Researcher: What surface does this antibody Fv cover on GrlR, the negative regulator of type III secretion from Halomonas?

The target sequence is: MDNGLYAVHFRAAGDEGTGVVAISDGSVNGGDRSHYYQGKLEQNGQETRATLAVSQYNPAYDSIFGSAGNFEVEVSGPSSEKGFELTGSIKGNPSQKVNISGHYLKPLV

The starting Fv is: VH: QVQLVQSGGEVKKPGASVKVSCKASGYTSDYSITSWVRQAPGQGLEWMGWIFGAYGLTKYAQKVQGRVSMTIDTHTSTANMELRSLRSDDTAVYYCAKYIQSPSNPLLGFVVAVWGQGTTVTVSS VL: DVVMTQSPLSLPVTLGQPASISCRSSQSLSSRRSLRRFSWFQQRPGQSPRRLIYKVSNRDSGVPDRFSGSGSGTDFTLKISRVEAEDVGVYYCMQDKEGVQTFGGGTKVEIK

The two are predicted to dock like this:
Amino acid sequence: MDNGLYAVHFRAAGDEGTGVVAISDGSVNGGDRSHYYQGKLEQNGQETRATLAVSQYNPAYDSIFGSAGNFEVEVSGPSSEKGFELTGSIKGNPSQKVNISGHYLKPLV
Amino acid sequence: QVQLVQSGGEVKKPGASVKVSCKASGYTSDYSITSWVRQAPGQGLEWMGWIFGAYGLTKYAQKVQGRVSMTIDTHTSTANMELRSLRSDDTAVYYCAKYIQSPSNPLLGFVVAVWGQGTTVTVSS
Amino acid sequence: DVVMTQSPLSLPVTLGQPASISCRSSQSLSSRRSLRRFSWFQQRPGQSPRRLIYKVSNRDSGVPDRFSGSGSGTDFTLKISRVEAEDVGVYYCMQDKEGVQTFGGGTKVEIK
């Protein structure tokens, strides 16, 4: 997976959102209008595993999980140099499923 | 349990400023929202604004924008609301309300709500 | 700002009978996220307000099950299935779409 800026699209329980992340050497940092995300990627061939901490910085807007505040997601799935399609759940709440897709935008400066 | 205790009532002249404090005790995480709501005599509730303690992010009602400042002292767990350039129609009971995440289920968001006892501010010439 | 209009302004009720309070918003609250931003409050005589219902239909802790909320779009309703003496007070709807909170004008519930 190339280092760069990525657009991300996340979906859960009939709701969806978008954000932007910077990926650099397995580190993920990004956000949207109300939440920021920090985490790590681990790649094993064409398979990627990620753990993301999600924090609400603006309470004016909810997450796709409702008014969840702070939480972690654990996701895995196929990836390429320019994109990924990951599935998983909120850590500790396996019934709260999430899909995260991403596509490459630009190199980091 | 969380409790909110507000400062005592005040009498002010038009053009002055007032500062109302709201001290939290019990569970006092700065990852919480403190909202300020006022109620003029015989009237309904009017929102003034909120502050998100963890990041100091504020939002103010348009009617009081430019005249109000909201702060939190996280060391003392005390929220403050200052209203400047007071007018007679600022006469009201001023309430603070604190919204916190449920300790048992943070995924519910800010669903635990606690209100202070209110502070009477009287503006008269 | 979203204007919230309550009706009736005054609601005399007989003990043990149902009560219904309406609230209308000047803007639609039809998205799943904006519906999560609608609440009902109660203010008993001489007391601070307390929240009864959040996210349209969820009762706060300690709120009796005789209180229920419903609605979508521009129309919302608070129902009390059997009014008790402790239910006397003023009831307010509130929305906080995009973090801007606005209250309805209130409905005074009285025992007749």
């Amino acid at each position: 997976m190339d280092n760069g800026l990525y657009a991300v699209h996340f979906r859960a329980a009939g709701d969806e959102g978008t954000g932007v992340v910077a990926i650099s050497d397995g580190s993920v940092n990004g956000g949207d209008r109300s939440h920021y995300y920090q985490g790590k990627l681990e790649q094993n061939g064409q398979e990627t595993r990620a753990t993301l901490a999600v924090s609400q910085y603006n309470p004016a807007y909810d997450s796709i999980f409702g008014s969840a505040g702070n939480f972690e997601v654990e996701v895995s799935g196929p990836s390429s140099e320019k994109g990924f399609e990951l599935t998983g759940s909120i850590k500790g709440n396996p019934s709260q499923k999430v899909n995260i897709s991403g596509h490459y935008l630009k190199p980091l400066v | 349990q969380v409790q909110l205790v507000q400062s005592g009532g005040e009498v002010k002249k038009p053009g002055a400023s007032v500062k109302v404090s709201c001290k939290a005790s019990g569970y006092t995480s700065d990852y919480s929202i403190t909202s300020w709501v006022r109620q003029a005599p015989g009237q309904g509730l009017e929102w003034m604004g909120w502050i998100f303690g963890a990041y100091g992010l504020t939002k103010y009602a348009q009617k009081v924008q430019g005249r109000v400042s909201m702060t939190i002292d996280t060391h003392t767990s005390t929220a403050n609301m200052e209203l400047r350039s007071l007018r007679s129609d600022d006469t009201a009971v001023y309430y603070c309300a604190k919204y916190i995440q449920s300790p048992s289920n943070p995924l519910l968001g800010f669903v635990v709500a606690v209100w202070g006892q209110g502070t009477t501010v009287t503006v008269s010439s | 700002d979203v204007v919230m209009t309550q009706s009736p302004l005054s609601l005399p009720v007989t003990l043990g009978q149902p009560a219904s309070i309406s609230c209308r918003s000047s803007q639609s609250l039809s998205s799943r996220r904006s519906l999560r931003r609608f609440s009902w409050f109660q203010q008993r005589p001489g007391q601070s307000p307390r929240r009864l219902i959040y996210k349209v239909s969820n009762r706060d802790s300690g709120v009796p099950d005789r209180f229920s909320g419903s609605g979508s779009g521009t129309d919302f309703t608070l129902k009390i299935s059997r009014v008790e003496a402790e239910d006397v007070g003023v009831y307010y709807c509130m929305q906080d779409k995009e973090g801007v909170q606005t209250f309805g004008g209130g409905t005074k519930v009285e025992i007749k």

Modeller: Mostly loop, centred on the stretch from Q56 to F71, with acidic D15 nearby. Every structure and binding outcome here is a computer prediction, not a measurement. Binder residues carry H: or L: for the heavy or light chain, target residues have no prefix, and numbering is sequential along each chain.

Researcher: The opening round makes H:L107I and H:G109D in CDR-H3. The leucine rests against F71, I90 and N93, and the glycine shares a backbone hydrogen bond with S67. Does the Fv then bind more or less avidly?

Modeller: Apparently neither; predicted binding looks unchanged, so the starting design remains the running best. The isoleucine meets F65, S67 and I90, while the aspartate only grazes S67 and A68. H:Y31 also lets go of Q56 and G69. The new packing may offset these losses.

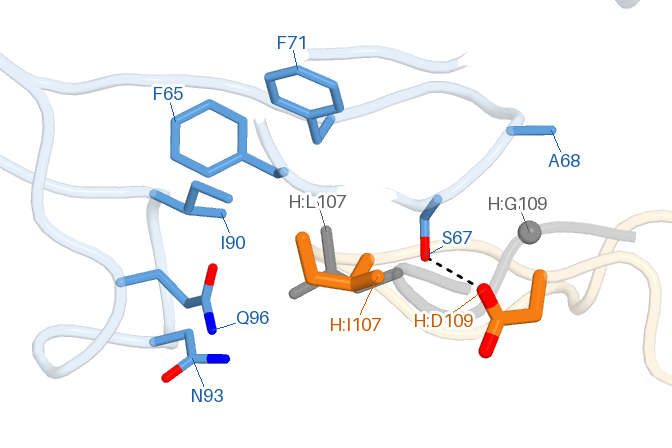
H:L107I and H:G109D near F65, S67, F71 and I90, with old side chains gray, new ones orange and target residues blue. In every panel, a dashed line is a polar contact in that particular model; only those that persist from model to model count as bonds in the text.

Researcher: In CDR-L1, L:R36 lies against G66, while L:R37 forms a salt bridge with D62 and hydrogen bonds to the backbone of P59 and A60. Which direction does binding move with L:R36T and L:R37M?

Modeller: Downward, by prediction, and the variant has no reliable placement. Methionine offers neither the charge nor the hydrogen bond donors of L:R37, a plausible cause, though the threonine may contribute.

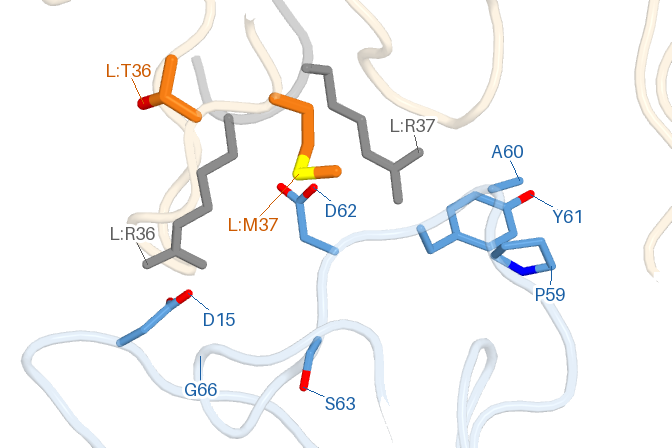
L:R36T and L:R37M with P59, A60, D62 and G66.

Researcher: Next come H:Y31F, H:Y55L and H:Q101K, one in each heavy-chain CDR. H:Y31 covers G69 and N70 and hydrogen bonds to N70 and the Q56 backbone. H:Y55 bonds to Y36 and touches Y57, and H:Q101 bonds to the A68 backbone. Would dropping this variant mean missing a better binder?

Modeller: No, drop it; computed binding declines, and the pose is uncertain. Each substitution removes or alters a hydrogen-bonding group, which may matter, but their effects cannot be separated.

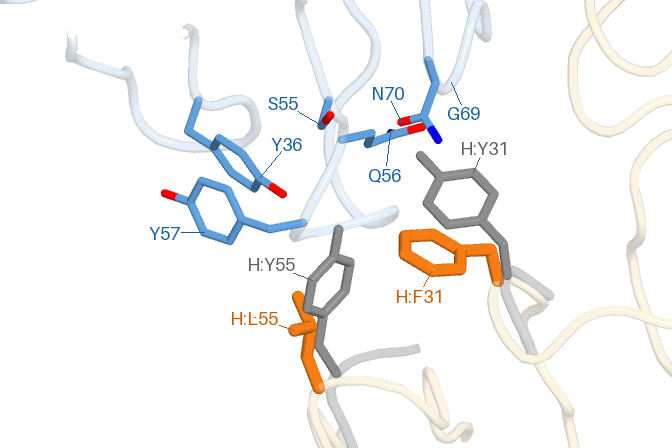
H:Y31F and H:Y55L near Y36, Q56, Y57 and N70, with the variant laid onto the earlier pose.

Researcher: Now H:Y31N, H:P106L and L:Q101W. The tyrosine has those same contacts, the CDR-H3 proline skims A68, and the CDR-L3 glutamine has no lasting contact. Is binding more or less avid?

Modeller: More avid, the prediction suggests, and all three enter the running best. H:N31 only brushes Q56, G69 and N70, H:L106 lightly meets the same loop, and L:W101 finds no partner. Elsewhere, H:Q101 gains G69 and a bond to the N70 backbone, H:L107 trades F71 for Q96, and L:R32 loses its bond to A13. CDR-H3 may settle better, but no single substitution can take the credit.

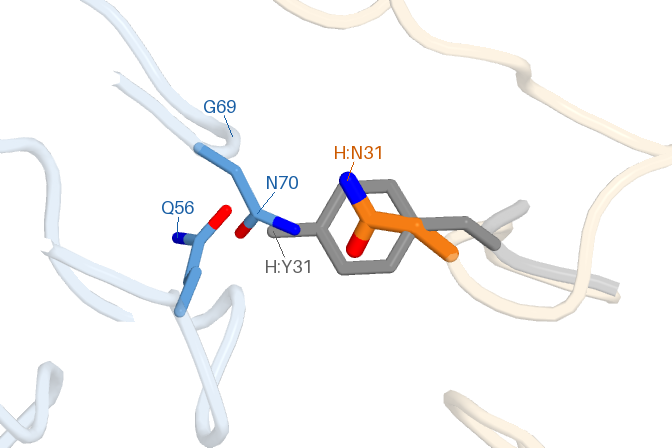
H:Y31N beside Q56, G69 and N70.

Researcher: L:R33 pairs with D15, bonds to the E16 backbone and touches I64, though it sits near the target's own positive R33. L:R36 meets G66, and L:R37 holds P59, A60 and D62. Where does binding go with L:R33I, L:R36Y and L:R37H?

Modeller: Downward, as modelled. The isoleucine lies against G14, D15 and I64, the tyrosine has no stable contact, and the histidine scarcely reaches D62. CDR-H3 loses contacts too. Giving up the salt bridges probably costs more than relieving the repulsion gains.

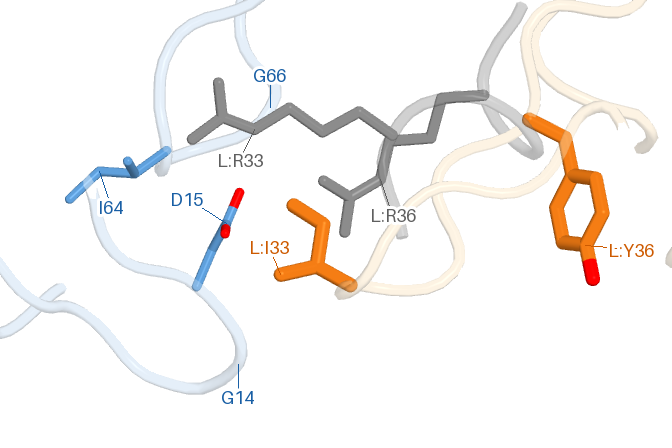
L:R33I and L:R36Y near G14, D15, I64 and G66, with the old binder laid onto the new pose.

Researcher: In the running best, H:Y55 rests on Y57 and bonds to its backbone, while H:L108 grazes S67. I'm tempted to drop H:Y55S with H:L108V from the panel. Would I miss a better binder?

Modeller: Yes, keep it; it is predicted to bind better, and both substitutions carry forward. Serine preserves the Y57 interactions, so the ring seems dispensable. The valine makes no steady contact. Contacts from H:Q101 to N70, H:L107 to I90 and H:F110 to Q56 disappear, leaving the gain unexplained.

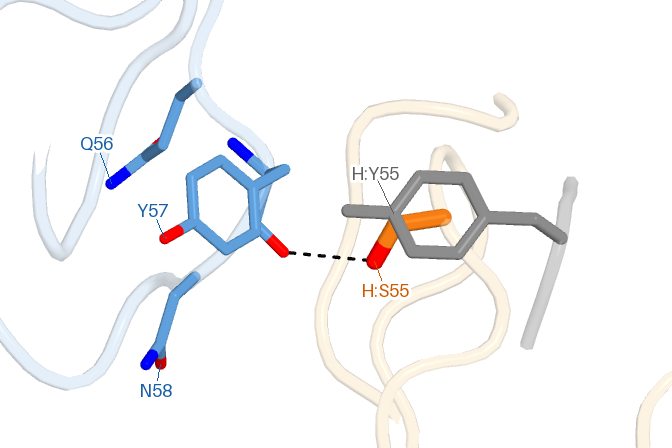
H:Y55S beside Q56, Y57 and N58.

Researcher: H:S102T and H:A113L alter CDR-H3 residues that have no persistent target contact. Does the Fv bind more or less avidly?

Modeller: Far less avidly, according to the prediction. Neither new residue engages the target, so contacts do not explain it. Added bulk might disturb the loop's shape.

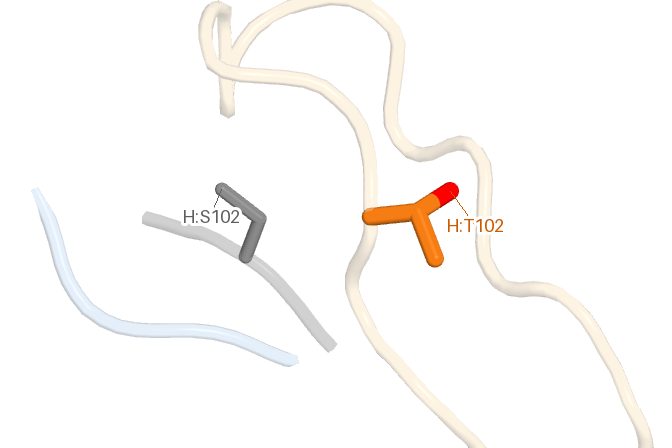
H:S102T, with the old binder laid onto the new pose and no target residue close enough to draw.

Researcher: H:L57 in CDR-H2 touches the target's N58, while L:N58 in CDR-L2 has no regular partner. Which way does binding move with H:L57I and L:N58D?

Modeller: Nowhere; it stays about flat in the prediction, and neither is kept. The isoleucine shifts to Y57, the aspartate remains unengaged, and H:W50 picks up A60. One aliphatic side chain seems able to replace another here.

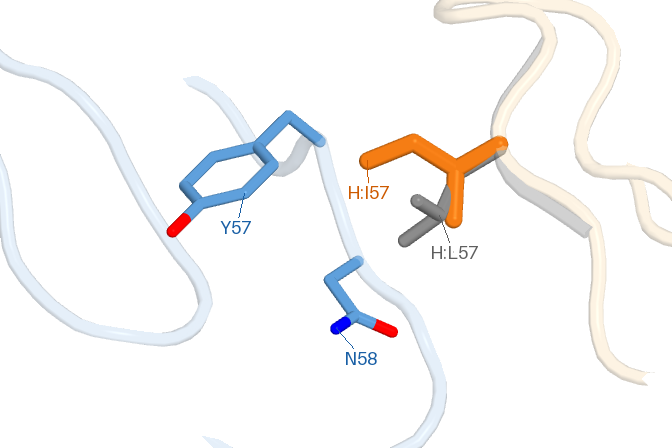
H:L57I beside the target's Y57 and N58.

Researcher: Neither H:F110 in CDR-H3 nor L:S34 in CDR-L1 consistently meets the target. Would setting aside H:F110Y with L:S34D cost me a better binder?

Modeller: No, it is expected to bind about the same, so the running best stands. The tyrosine touches and hydrogen bonds to Q56, H:L107 regains I90 and N93, and the aspartate finds no partner. The new bond may merely replace one to water.

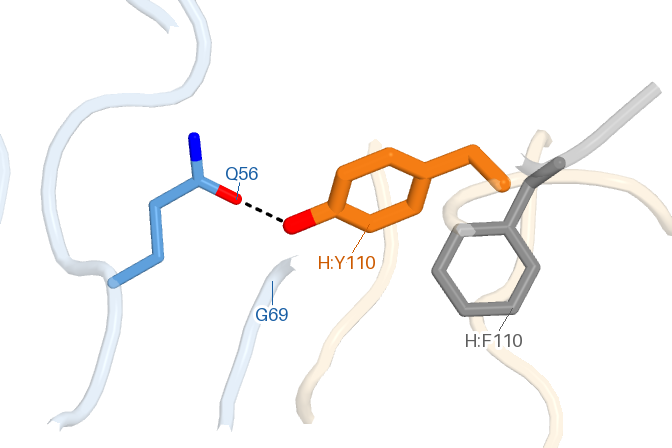
H:F110Y near Q56 and G69.

Researcher: H:I33 in CDR-H1 sits against P59, and L:G99 in CDR-L3 just reaches A60. After H:I33M and L:G99N, is binding more or less avid?

Modeller: Much less avid, as computed, with no dependable pose. Both side chains lengthen beside P59 and A60, so I suspect crowding at a close fit, from either or both.

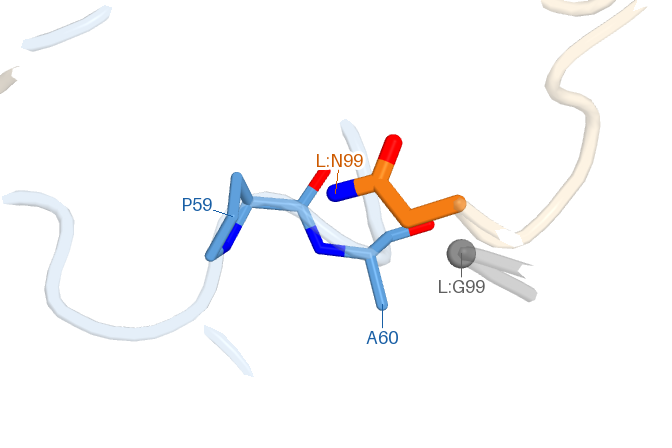
L:G99N beside P59 and A60.

Researcher: H:S55 touches Y57 and bonds to its backbone, and H:L57 leans on N58. In which direction do H:S55L and H:L57T take binding?

Modeller: Steeply downward in the prediction, and new contacts cannot be assigned with confidence. H:L55 has now appeared in two losing variants and may suit this polar backbone poorly. Threonine also offers less nonpolar surface than H:L57 does.

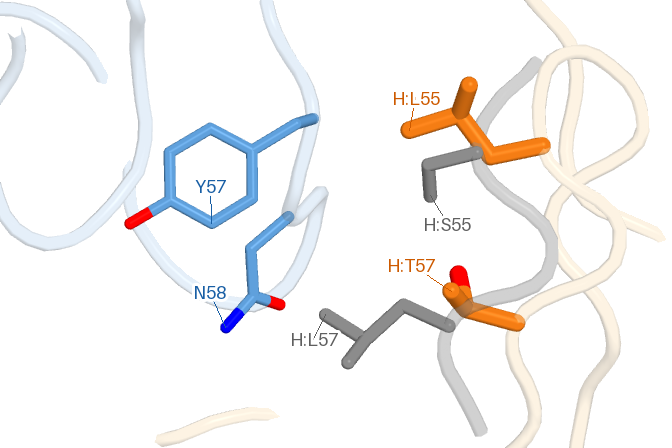
H:S55L and H:L57T with Y57 and N58.

Researcher: This round combines H:F52I, H:L107I and L:R37S. The CDR-H2 phenylalanine covers Q56, Y57 and P59, the leucine now skims F65 and Q96, and the arginine holds P59, A60 and D62. Would I miss a better binder by dropping it?

Modeller: No, drop it; predicted binding falls sharply, without a trustworthy pose. H:L107I is tolerated in the opening round's pair, so suspicion falls on losing the aromatic ring, the arginine or both.

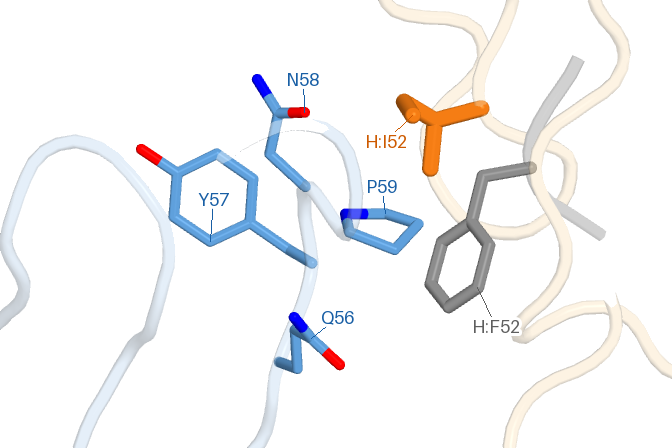
H:F52I near Q56, Y57, N58 and P59.

Researcher: H:G53R in CDR-H2 comes with L:N58D again. Neither old residue keeps contact with the target. More avid or less?

Modeller: More avid, it seems from the prediction, and both join the running best. Neither new residue holds the target, but H:N31 gains a hydrogen bond to N70 and H:W50 reaches A60, suggesting an indirect effect. The earlier flat result with L:N58D points toward the arginine, although that round also includes H:L57I and so does not settle it.

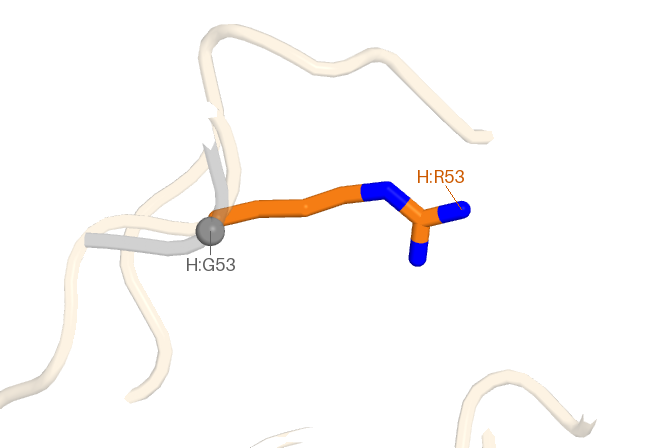
H:G53R, with no target residue near enough to draw.

Researcher: H:S55 still engages Y57, and L:E98 in CDR-L3 lies against Y61. How does binding move with H:S55H and L:E98D?

Modeller: Downward, by calculation. Histidine meets Y36 and Y57 and moves the backbone bond from Y57 to Q56. Aspartate retains Y61, while H:W50 loses A60. The histidine may nudge CDR-H2 out of position, though the shorter acid could also matter.

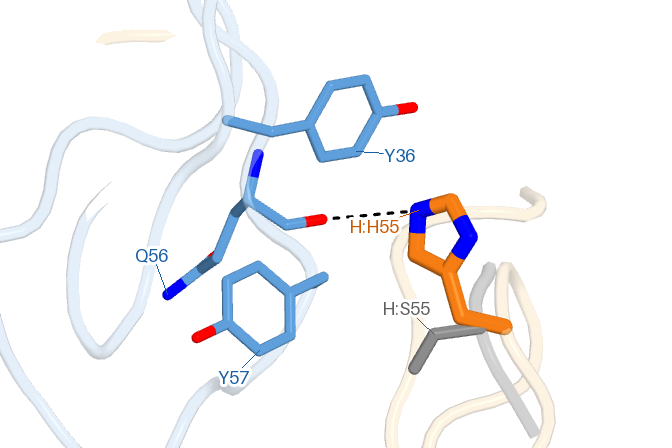
H:S55H with Y36, Q56 and Y57.

Researcher: H:N31 bonds to N70, and H:F52 spans Q56, Y57 and P59. If I leave H:N31P with H:F52S off the panel, do I lose a better binder?

Modeller: No, leave it off; modelled binding declines greatly, and the placement is unresolved. Proline lacks asparagine's hydrogen-bonding amide and constrains the backbone, while serine cannot fill the space of a ring. Either could be responsible.

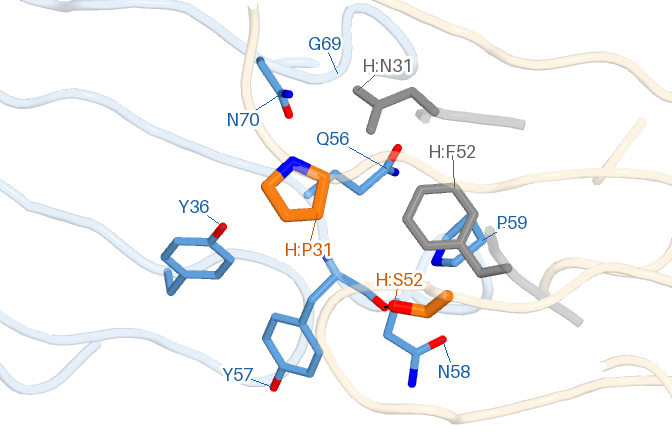
H:F52S and H:N31P near Q56, Y57, P59 and N70.

Researcher: L:R32 grazes D15, and L:R37 retains its salt bridge to D62 and bonds to P59 and A60. After L:R32L and L:R37Y, does the Fv bind more or less avidly?

Modeller: Less avidly, the prediction indicates. The leucine has no firm contact, the tyrosine only brushes A60, Y61 and D62, and H:W50 loses A60. This again fits a need for arginine's charge and hydrogen bond donors opposite D62.

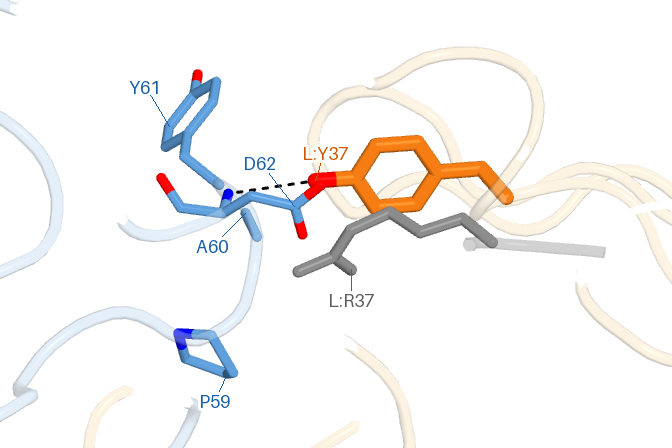
L:R37Y beside P59, A60, Y61 and D62.

Researcher: H:N31 bonds to N70, H:L57 touches N58, and H:L107 rests on Q96. Which direction does binding take with H:N31E, H:L57I and H:L107T?

Modeller: Downward, as predicted. Glutamate keeps the N70 bond, isoleucine meets Y57 and N58, and threonine loses Q96. H:F52 releases Q56, although H:L106 gains I90 and L:R36 gains G66 and a salt bridge to D62. These mixed changes give no clear explanation. Since H:L57I appears tolerated earlier, the other two substitutions are likelier causes.

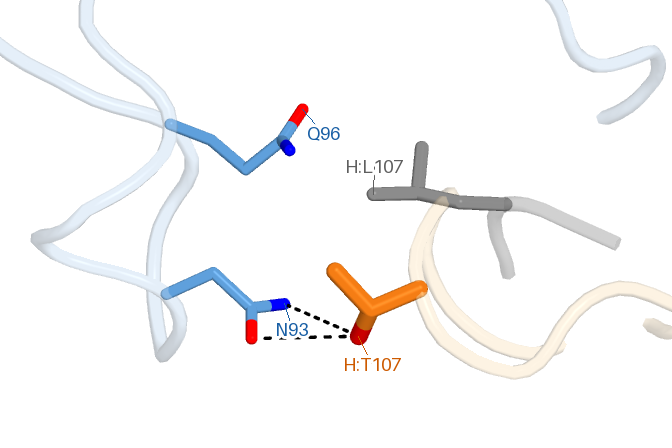
H:L107T near N93 and Q96, with the old binder laid onto the new pose.

Researcher: Which design is best overall?

Modeller: The one carrying H:Y31N, H:G53R, H:Y55S, H:P106L, H:L108V, L:N58D and L:Q101W. It is predicted to bind far better than the start, with moderate confidence in its interface.

Its sequence is: VH: QVQLVQSGGEVKKPGASVKVSCKASGYTSDNSITSWVRQAPGQGLEWMGWIFRASGLTKYAQKVQGRVSMTIDTHTSTANMELRSLRSDDTAVYYCAKYIQSPSNLLVGFVVAVWGQGTTVTVSS VL: DVVMTQSPLSLPVTLGQPASISCRSSQSLSSRRSLRRFSWFQQRPGQSPRRLIYKVSDRDSGVPDRFSGSGSGTDFTLKISRVEAEDVGVYYCMQDKEGVWTFGGGTKVEIK

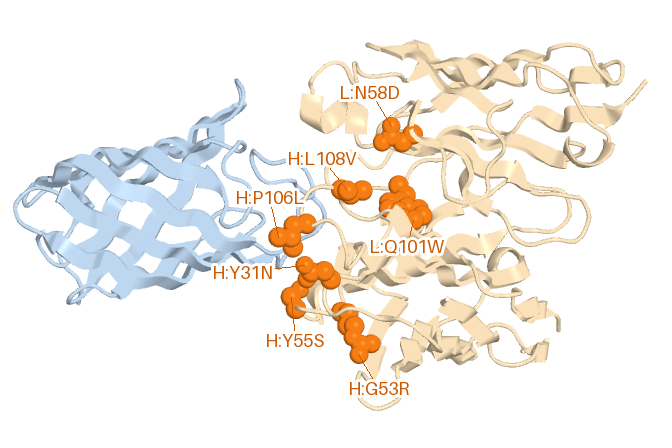
The whole final complex, with the target pale blue, the binder pale orange and side chains that differ from the start as orange spheres.

Researcher: What does this target want from a binder?

Modeller: The predictions favor arginines at L:R33 and L:R37, which pair with D15 and D62 and bond to nearby backbone. Every variant replacing either fares worse, though always alongside other substitutions. They also favor nonpolar and aromatic side chains around P59, supplied by H:I33, H:W50, H:F52 and H:F110.

Around that core, they favor modest polar residues: H:N31 at N70, H:S55 at Y57 and H:Q101 at A68. Leucine or isoleucine appears acceptable at H:L57 and H:L107, while L:E98 covers Y61.

They argue against removing the ring of H:F52, lengthening H:I33 and L:G99 together, or replacing H:S55 with leucine or histidine. Positions without direct contacts need care too, since substitutions there accompany both a predicted gain and, with added bulk at H:S102 and H:A113, a large predicted loss.